Q: How does a binder grip a site that mixes exposed charges, histidines and greasy side chains? The target is the SMI1/KNR4 family protein SUKH-1 from Sphingomonadales, and its partner is a 91-residue minibinder.

Target: MSGFEDCRRADFRWRSLHIGRSSAMLSRMNNWTSGFTQSELDRAQERYDIRFPPDLAALLLDRSPVGGYNWNADDHRIQEMLAWPTELLLFDVDENGLWWPGWGERPAEKGARQEVVRDAVRQVRKLIPLLGHRFIPQTPEIAGNPVFSMHGFDTIYYGANLIEYFENEFGGTHLIGETRYVPFWSDIVDW

Starting binder: MKFEEVAKKRGLTEEQLLKRIEHLLEFGFSLQEVFAIYFRPKAEEAKTLEDMEEALEDFAEFMKEVGYPNLKIEVEEGEYPNKFAFKIEEE

In silico complex, binder last:
């Protein structure tokens, strides 16, 4: 029963120790493991109905971040995280009473509220999970999409692009630069 | 910013804000991410190292309400395009 509450502080304390001195040092730190083959990434894209942006695809062919997803093996975890952005918006709508003004009047009926949220999210391509609660949009299909740290209506940018994201994630000290607009999700972040 | 003020801006009670922050931390959000969520405008307005130090000190006071009374904060000027680099950790 009590295991739910105990892990929080231990996990939190260990994240601050590993600040590298340079990009070259970050590359040589044990933050990375083997990348995937093209065949492995092709299968993942078919299985999950996603397309890795070109910069993410190039990265994953070369290396995978420690703590990231094994796109060949972590099916349950990947399915869960693909649903995560929608589920947290629904939680905020239903349990915290939040409603984005861009949707117009908040429906009184729960099913109607849920349908508005699901329809809005369905208008854009799924976000691809990178590591934990960090996600990158699939579109546009060019390099330089921002990375989001996802939590319902408190979703923020955590990197203006993939390179900045990993500098923040593994180096831990930077503010976010100017970001590319991403339909819907940038509207949520900027609300 | 004061804890009550942040809750009000988010349309939450103080109890709801506390539970939300506890959930974020339990889920694995860093202290830097929590700062970015709630103190983004103040951080973006910072022009000097002193401005950023003030924002981070306000955050440290804010986090006492969450049960983090002893945060260690380091900040320095960063390299373009990021004006500041900072670390927040529990002592």
């Amino acid at each position: 029963m009590s295991g739910f509450e105990d892990c929080r502080r231990a996990d939190f304390r260990w994240r601050s120790l590993h600040i590298g001195r340079s990009s070259a040092m970050l590359s040589r730190m044990n933050n990375w493991t083997s990348g995937f083959t093209q065949s492995e990434l092709d299968r993942a894209q078919e299985r999950y109905d996603i397309r890795f942006p070109p910069d993410l695809a190039a990265l994953l062919l070369d290396r995978s971040p420690v703590g990231g997803y094994n796109w060949n093996a972590d099916d349950h975890r990947i399915q869960e995280m693909l649903a995560w952005p929608t589920e947290l918006l629904l939680f905020d709508v239903d349990e915290n009473g939040l409603w984005w003004p861009g949707w117009g009047e908040r429906p009184a009926e729960k099913g109607a509220r849920q349908e508005v949220v699901r329809d809005a999210v369905r208008q854009v391509r799924k976000l691809i999970p990178l590591l934990g609660h960090r996600f990158i949009p699939q579109t546009p299909e060019i390099a330089g999409n921002p990375v989001f740290s996802m939590h319902g209506f408190d979703t923020i940018y955590y990197g203006a692009n993939l390179i900045e994201y990993f500098e923040n994630e593994f180096g831990g000290t930077h503010l976010i630069g100017e970001t590319r607009y991403v339909p819907f999700w940038s509207d949520i972040v900027d609300w | 910013m004061k804890f009550e003020e942040v809750a009000k801006k988010r349309g939450l009670t103080e109890e709801q804000l506390l539970k939300r922050i506890e959930h974020l931390l339990e889920f694995g959000f860093s202290l830097q991410e929590v700062f970015a969520i709630y103190f983004r405008p103040k951080a973006e307005e910072a022009k000097t190292l002193e401005d950023m130090e003030e924002a981070l000190e306000d955050f440290a006071e804010f986090m006492k309400e969450v049960g983090y009374p002893n945060l260690k904060i380091e900040v320095e000027e960063g390299e373009y395009p990021n004006k500041f680099a900072f670390k927040i950790e529990e002592e």

A: It must cover nonpolar surface while giving buried polar groups partners in place of water. Every structure and outcome here is computed, not measured. Initially, binder R10, R20 and R40 pair with target aspartates, binder E33 pairs with target R134, and binder F27 and F29 rest against target rings.

Q: Would the binder edits L31K and E33Q tighten or loosen the grip?

A: Loosen it, by prediction. In helix 3, Q33 keeps the hydrogen bond to target S149 but loses the one to target H133 and the salt bridge with target R134. Position 31 has no steady contact either way, so the missing negative charge is a plausible, though unisolated, cause.

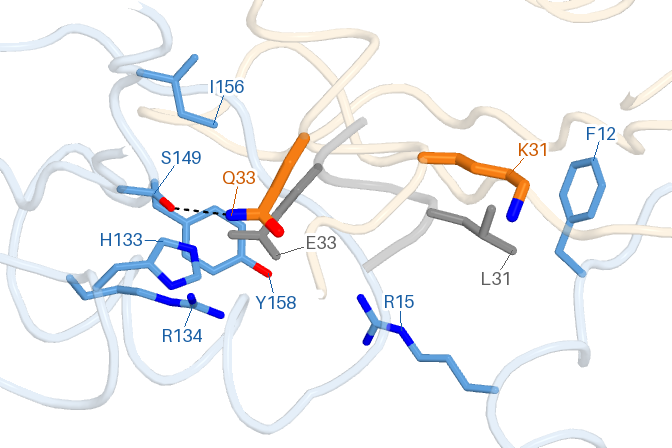
E33Q and L31K with target H133, R134 and S149, showing old side chains in gray, new ones in orange and target residues in blue. Only one of the repeated predictions is pictured each time, with dashes for its possible hydrogen bonds; the description keeps to bonds found in a majority of the models.

Q: With H23F and E53K, is the binder stronger or weaker?

A: Neither; predicted binding is comparable, and the start remains the running best. The pose shifts, but F23 in helix 2 lies against target H151 as the histidine did, one ring apparently standing in for another. Position 53, in helix 4, stays off the interface.

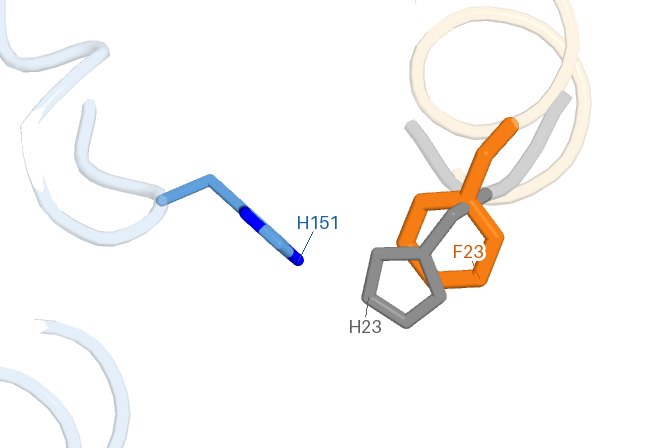
H23F beside target H151.

Q: Are I37V and N82H enhancing, neutral or detrimental for affinity?

A: Enhancing, as modelled, and both carry forward. The smaller V37 in helix 3 still touches target D154 and I156. Loop residue 82 gives up contact with target H174 and a hydrogen bond to the target's L175 backbone. Instead it bonds to target E164 and nestles against target L175 and I176. A polar ring may suit that mixed patch, though neither edit is tested alone.

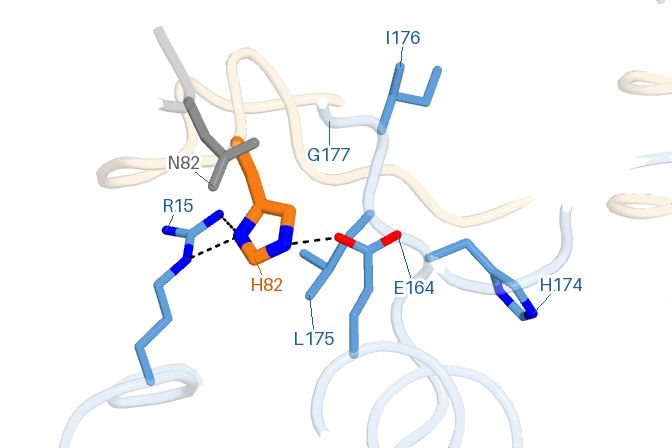
N82H with target E164, H174, L175 and I176.

Q: Does the variant with L24R and A43R lose affinity?

A: Yes, predicted affinity falls. In helix 2, R24 still meets target H151, but swaps packing against target D154 for a bond to its backbone. R43 in helix 3 only grazes target H174. The pose moves and binder E33 loses its bond to target H133, suggesting that the long, charged side chains fit poorly.

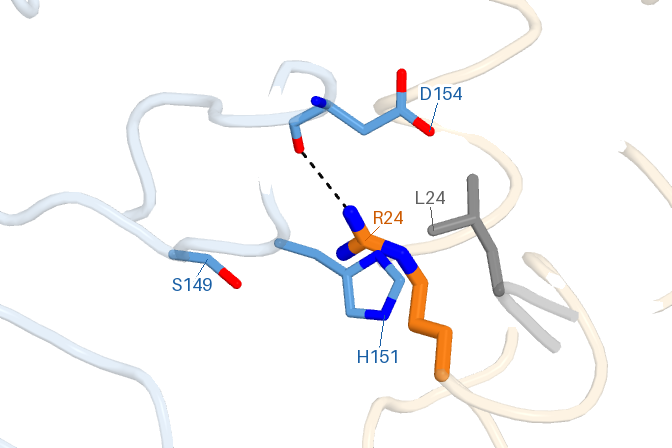
L24R with target S149, H151 and D154.

Q: Would F27N with P81T tighten or loosen the hold?

A: Loosen it greatly, the prediction says. F27 in helix 2 lies against target W84, H133 and H151, whereas N27 keeps only the W84 contact and a backbone hydrogen bond with H133. Loop residue T81 reaches target R15 in a shifted pose. Removing a ring from that aromatic cluster probably contributes.

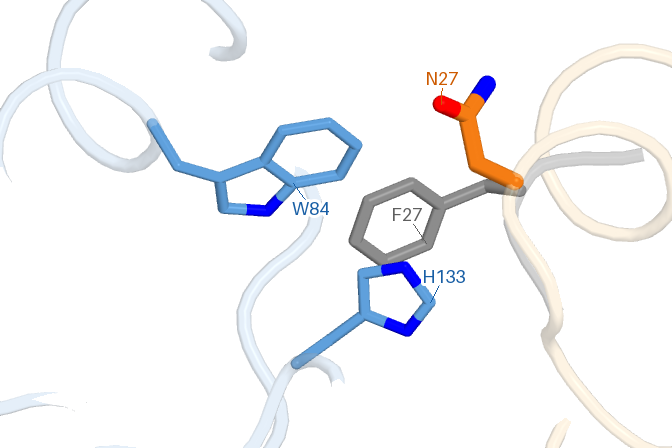
F27N with target W84 and H133, the old binder laid onto the new pose.

Q: Do H23R, Q32D and E79A make a stronger or weaker binder?

A: Far weaker, as computed. In the running best, H23 hydrogen-bonds to target H151, Q32 in helix 3 touches target H174, and loop residue E79 has no steady partner. The variant cannot be placed reliably, so contacts cannot identify the cause.

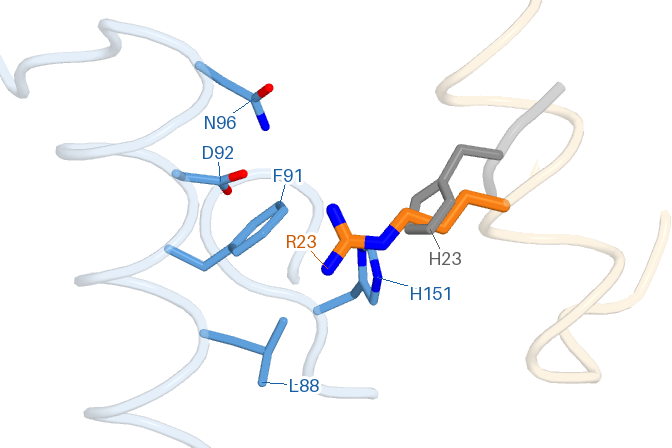
H23R with target F91, D92, N96 and H151.

Q: How would you classify H23L, E76Q and E79D?

A: Strongly detrimental to predicted affinity, with no dependable binding arrangement. Leucine cannot make histidine's hydrogen bond to target H151, but the earlier phenylalanine cannot either, and it is tolerated. Binder E76, in strand 1, and E79 have no steady contacts to lose, so the drop remains unexplained.

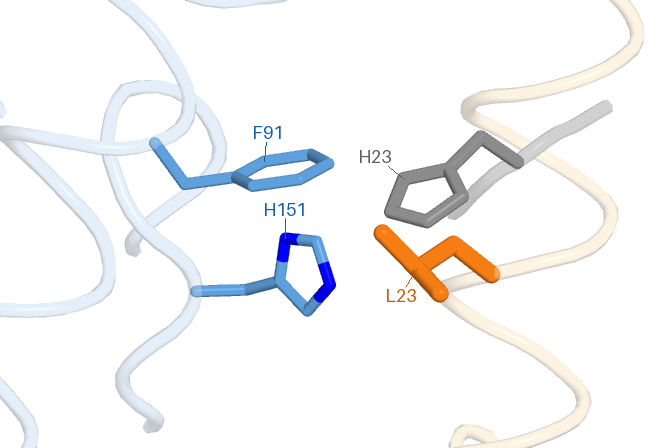
H23L with target F91 and H151.

Q: Do F27Y and H82G cost affinity?

A: Yes, a loss is predicted. Y27 keeps target W84 and H151 but leaves target H133, perhaps because its hydroxyl needs room. Glycine at 82 gives up the loop's contacts with target E164, L175 and I176. Either edit could be responsible.

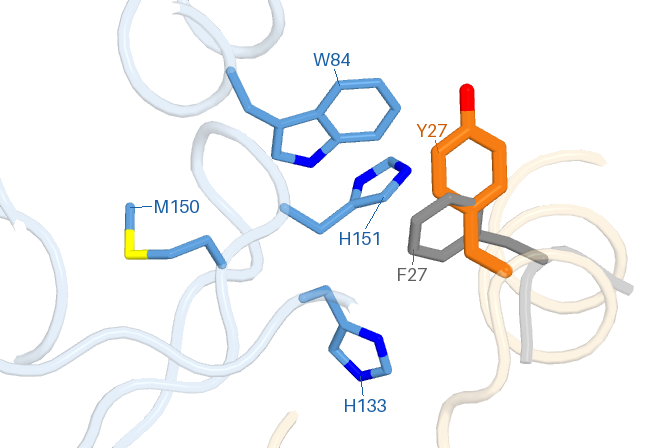
F27Y with target W84, H133 and H151.

Q: What would R10N, R40F and H82L do to the grip?

A: Loosen it sharply in the model, leaving no trustworthy pose. R10 in helix 1 pairs with target D154, R40 in helix 3 with target D190, and H82 bonds to target E164. The replacements can form neither salt bridge, and leucine offers no side-chain hydrogen bond, so these acids plausibly lose useful partners.

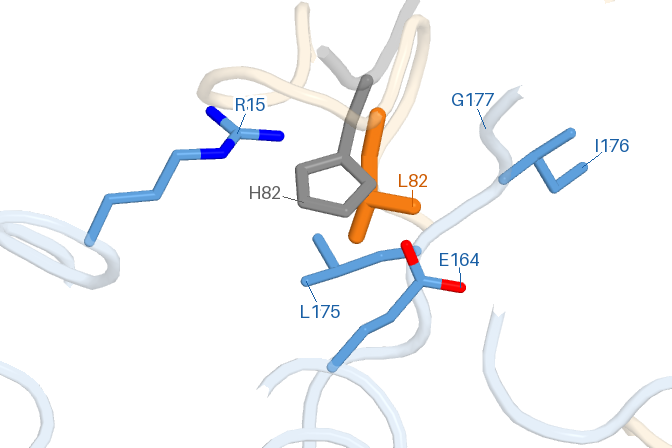
H82L with target E164, L175 and I176, the variant laid onto the earlier design's pose.

Q: If H23E, P41K and F86Y are made, is the result stronger or weaker?

A: Stronger, by prediction, and it becomes the running best. E23 loses the bond to target H151. K41 in helix 3 touches target D190 and bonds to its backbone, where proline had no steady contact. Y86 in strand 2 preserves the backbone pairing with target H174 and the packing against it and target I176. Lysine's reach, or relieving a helix of proline, may help, but the credit belongs to the set.

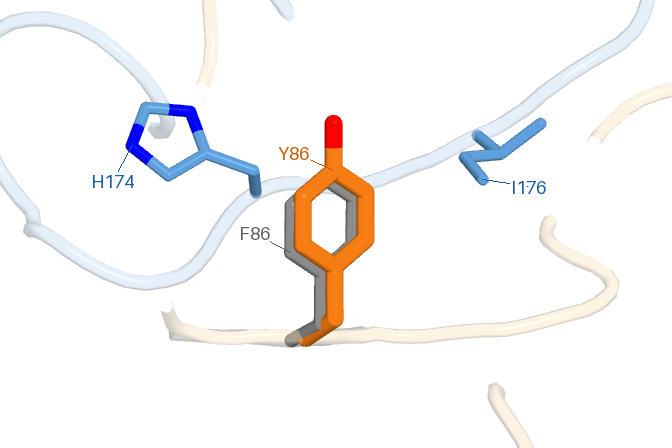
F86Y with target H174 and I176.

Q: Are L12V, S30N and E33W enhancing, neutral or detrimental?

A: Severely detrimental, as predicted, with no reliable placement. Beforehand, loop residues L12 and S30 respectively touch target L98 and brush target Y158, while E33 engages target H133, R134 and S149. Bulky, uncharged tryptophan seems ill suited to that polar network, although the loop edits may contribute.

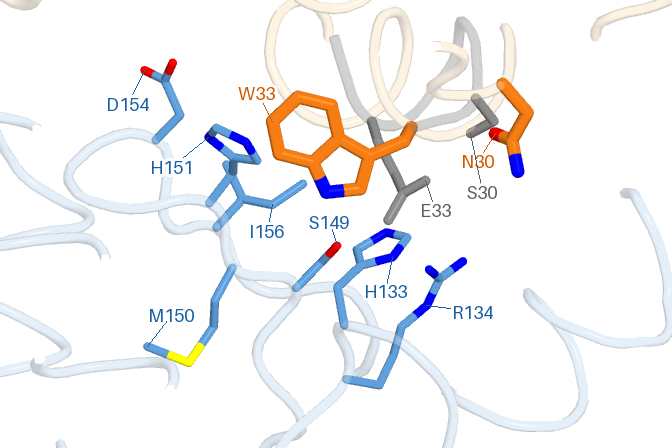
E33W and S30N with target H133, R134 and S149, the variant laid onto the earlier design's pose.

Q: Does the variant with R10E, F29S and E33Q lose affinity?

A: Yes, a large loss is expected, and its pose is uncertain. R10E puts an acid where arginine paired with target D154. F29S removes a loop ring that covered target H133, M150 and H151, and E33Q again neutralizes the partner of target R134. Each could plausibly hurt.

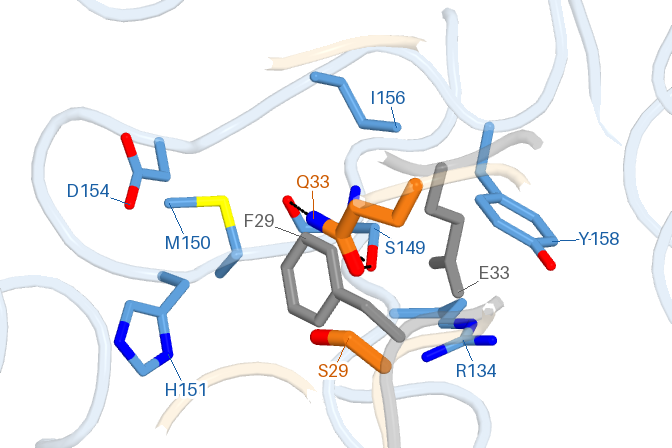
E33Q and F29S with target R134, S149, M150 and H151.

Q: Would L18K, F39Y and P69K tighten or loosen the grip?

A: Tighten it, in the prediction, and all three carry forward. They sit in helix 2, helix 3 and a loop, without steady target contact before or after. Elsewhere, binder E23 gains a hydrogen bond to target H151, and binder R20 loses packing against target D154. The contacts do not clearly explain the gain.

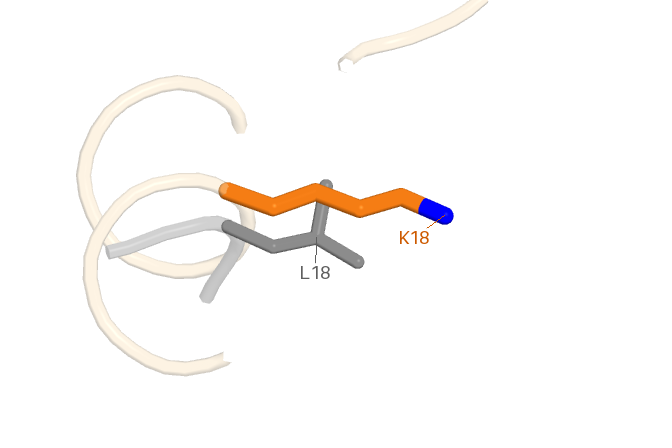
L18K, with no target residue close enough to draw.

Q: Would you call the binder stronger or weaker with L24V, Y86I and E89L?

A: Weaker, as modelled. The shorter V24 retains target H151 but no longer reaches target D154, and I86 loses the ring's contacts with target H174 and I176. Position 89 in strand 2 remains unengaged. The pose shifts, perhaps because the smaller, branched side chains fill the interface less well.

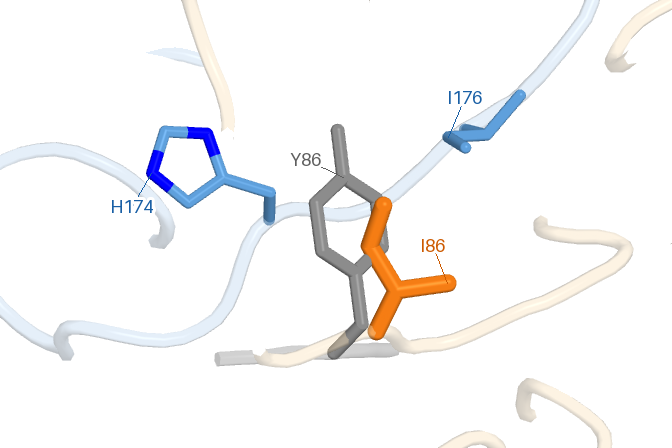
Y86I with target H174 and I176.

Q: How do you classify the effect of K9M and R40E?

A: Highly detrimental to computed affinity. M9 in helix 1 loses lysine's contact with target W191. E40 loses the salt bridge to target D190 and merely skims target Y157 and V189. The binder shifts, and its K41 stops packing against target D190. Repulsion between the acids is a reasonable, though unisolated, explanation.

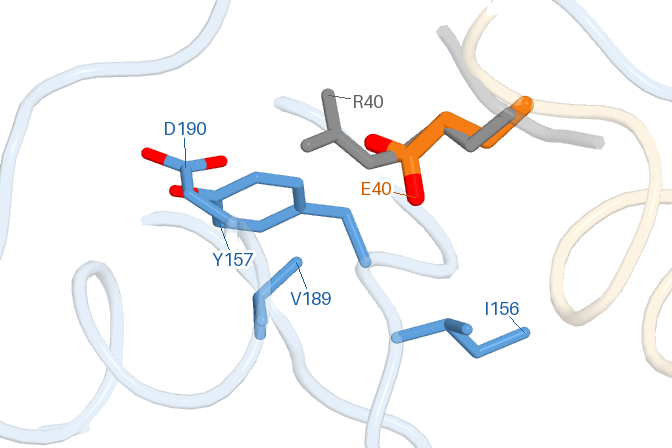
R40E with target Y157, V189 and D190.

Q: Which design is best overall?

A: The one carrying L18K, H23E, I37V, F39Y, P41K, P69K, N82H and F86Y. It is predicted to bind far better than the start, with a confidently modelled interface.

Final binder: MKFEEVAKKRGLTEEQLKKRIEELLEFGFSLQEVFAVYYRKKAEEAKTLEDMEEALEDFAEFMKEVGYKNLKIEVEEGEYPHKFAYKIEEE

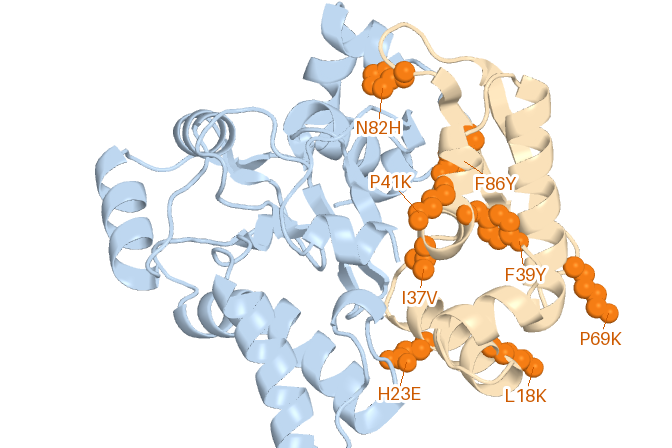
The final complex, with the target pale blue, the binder pale orange and side chains that differ from the start as orange spheres.

Q: What does this target want from a binder?

A: The predictions favor matched charges: arginines at binder 10 and 20 for target D154, the latter also reaching target D92, arginine at 40 for target D190, and glutamate at 33 for target R134, H133 and S149. They favor phenylalanines at binder 27 and 29 across the target's W84, H133 and H151 patch, with binder L24 and V37 packing nearby. Binder K41 adds a bond to the target's D190 backbone, while histidine at binder 82 and an aromatic ring at 86 engage target E164 and the stretch from H174 to I176.

They disfavor removing or reversing the charges at binder 10, 33 and 40, replacing the phenylalanines with polar residues, and shrinking binder 24, 82 or 86. Because the edits come in groups, each single-position preference remains an inference.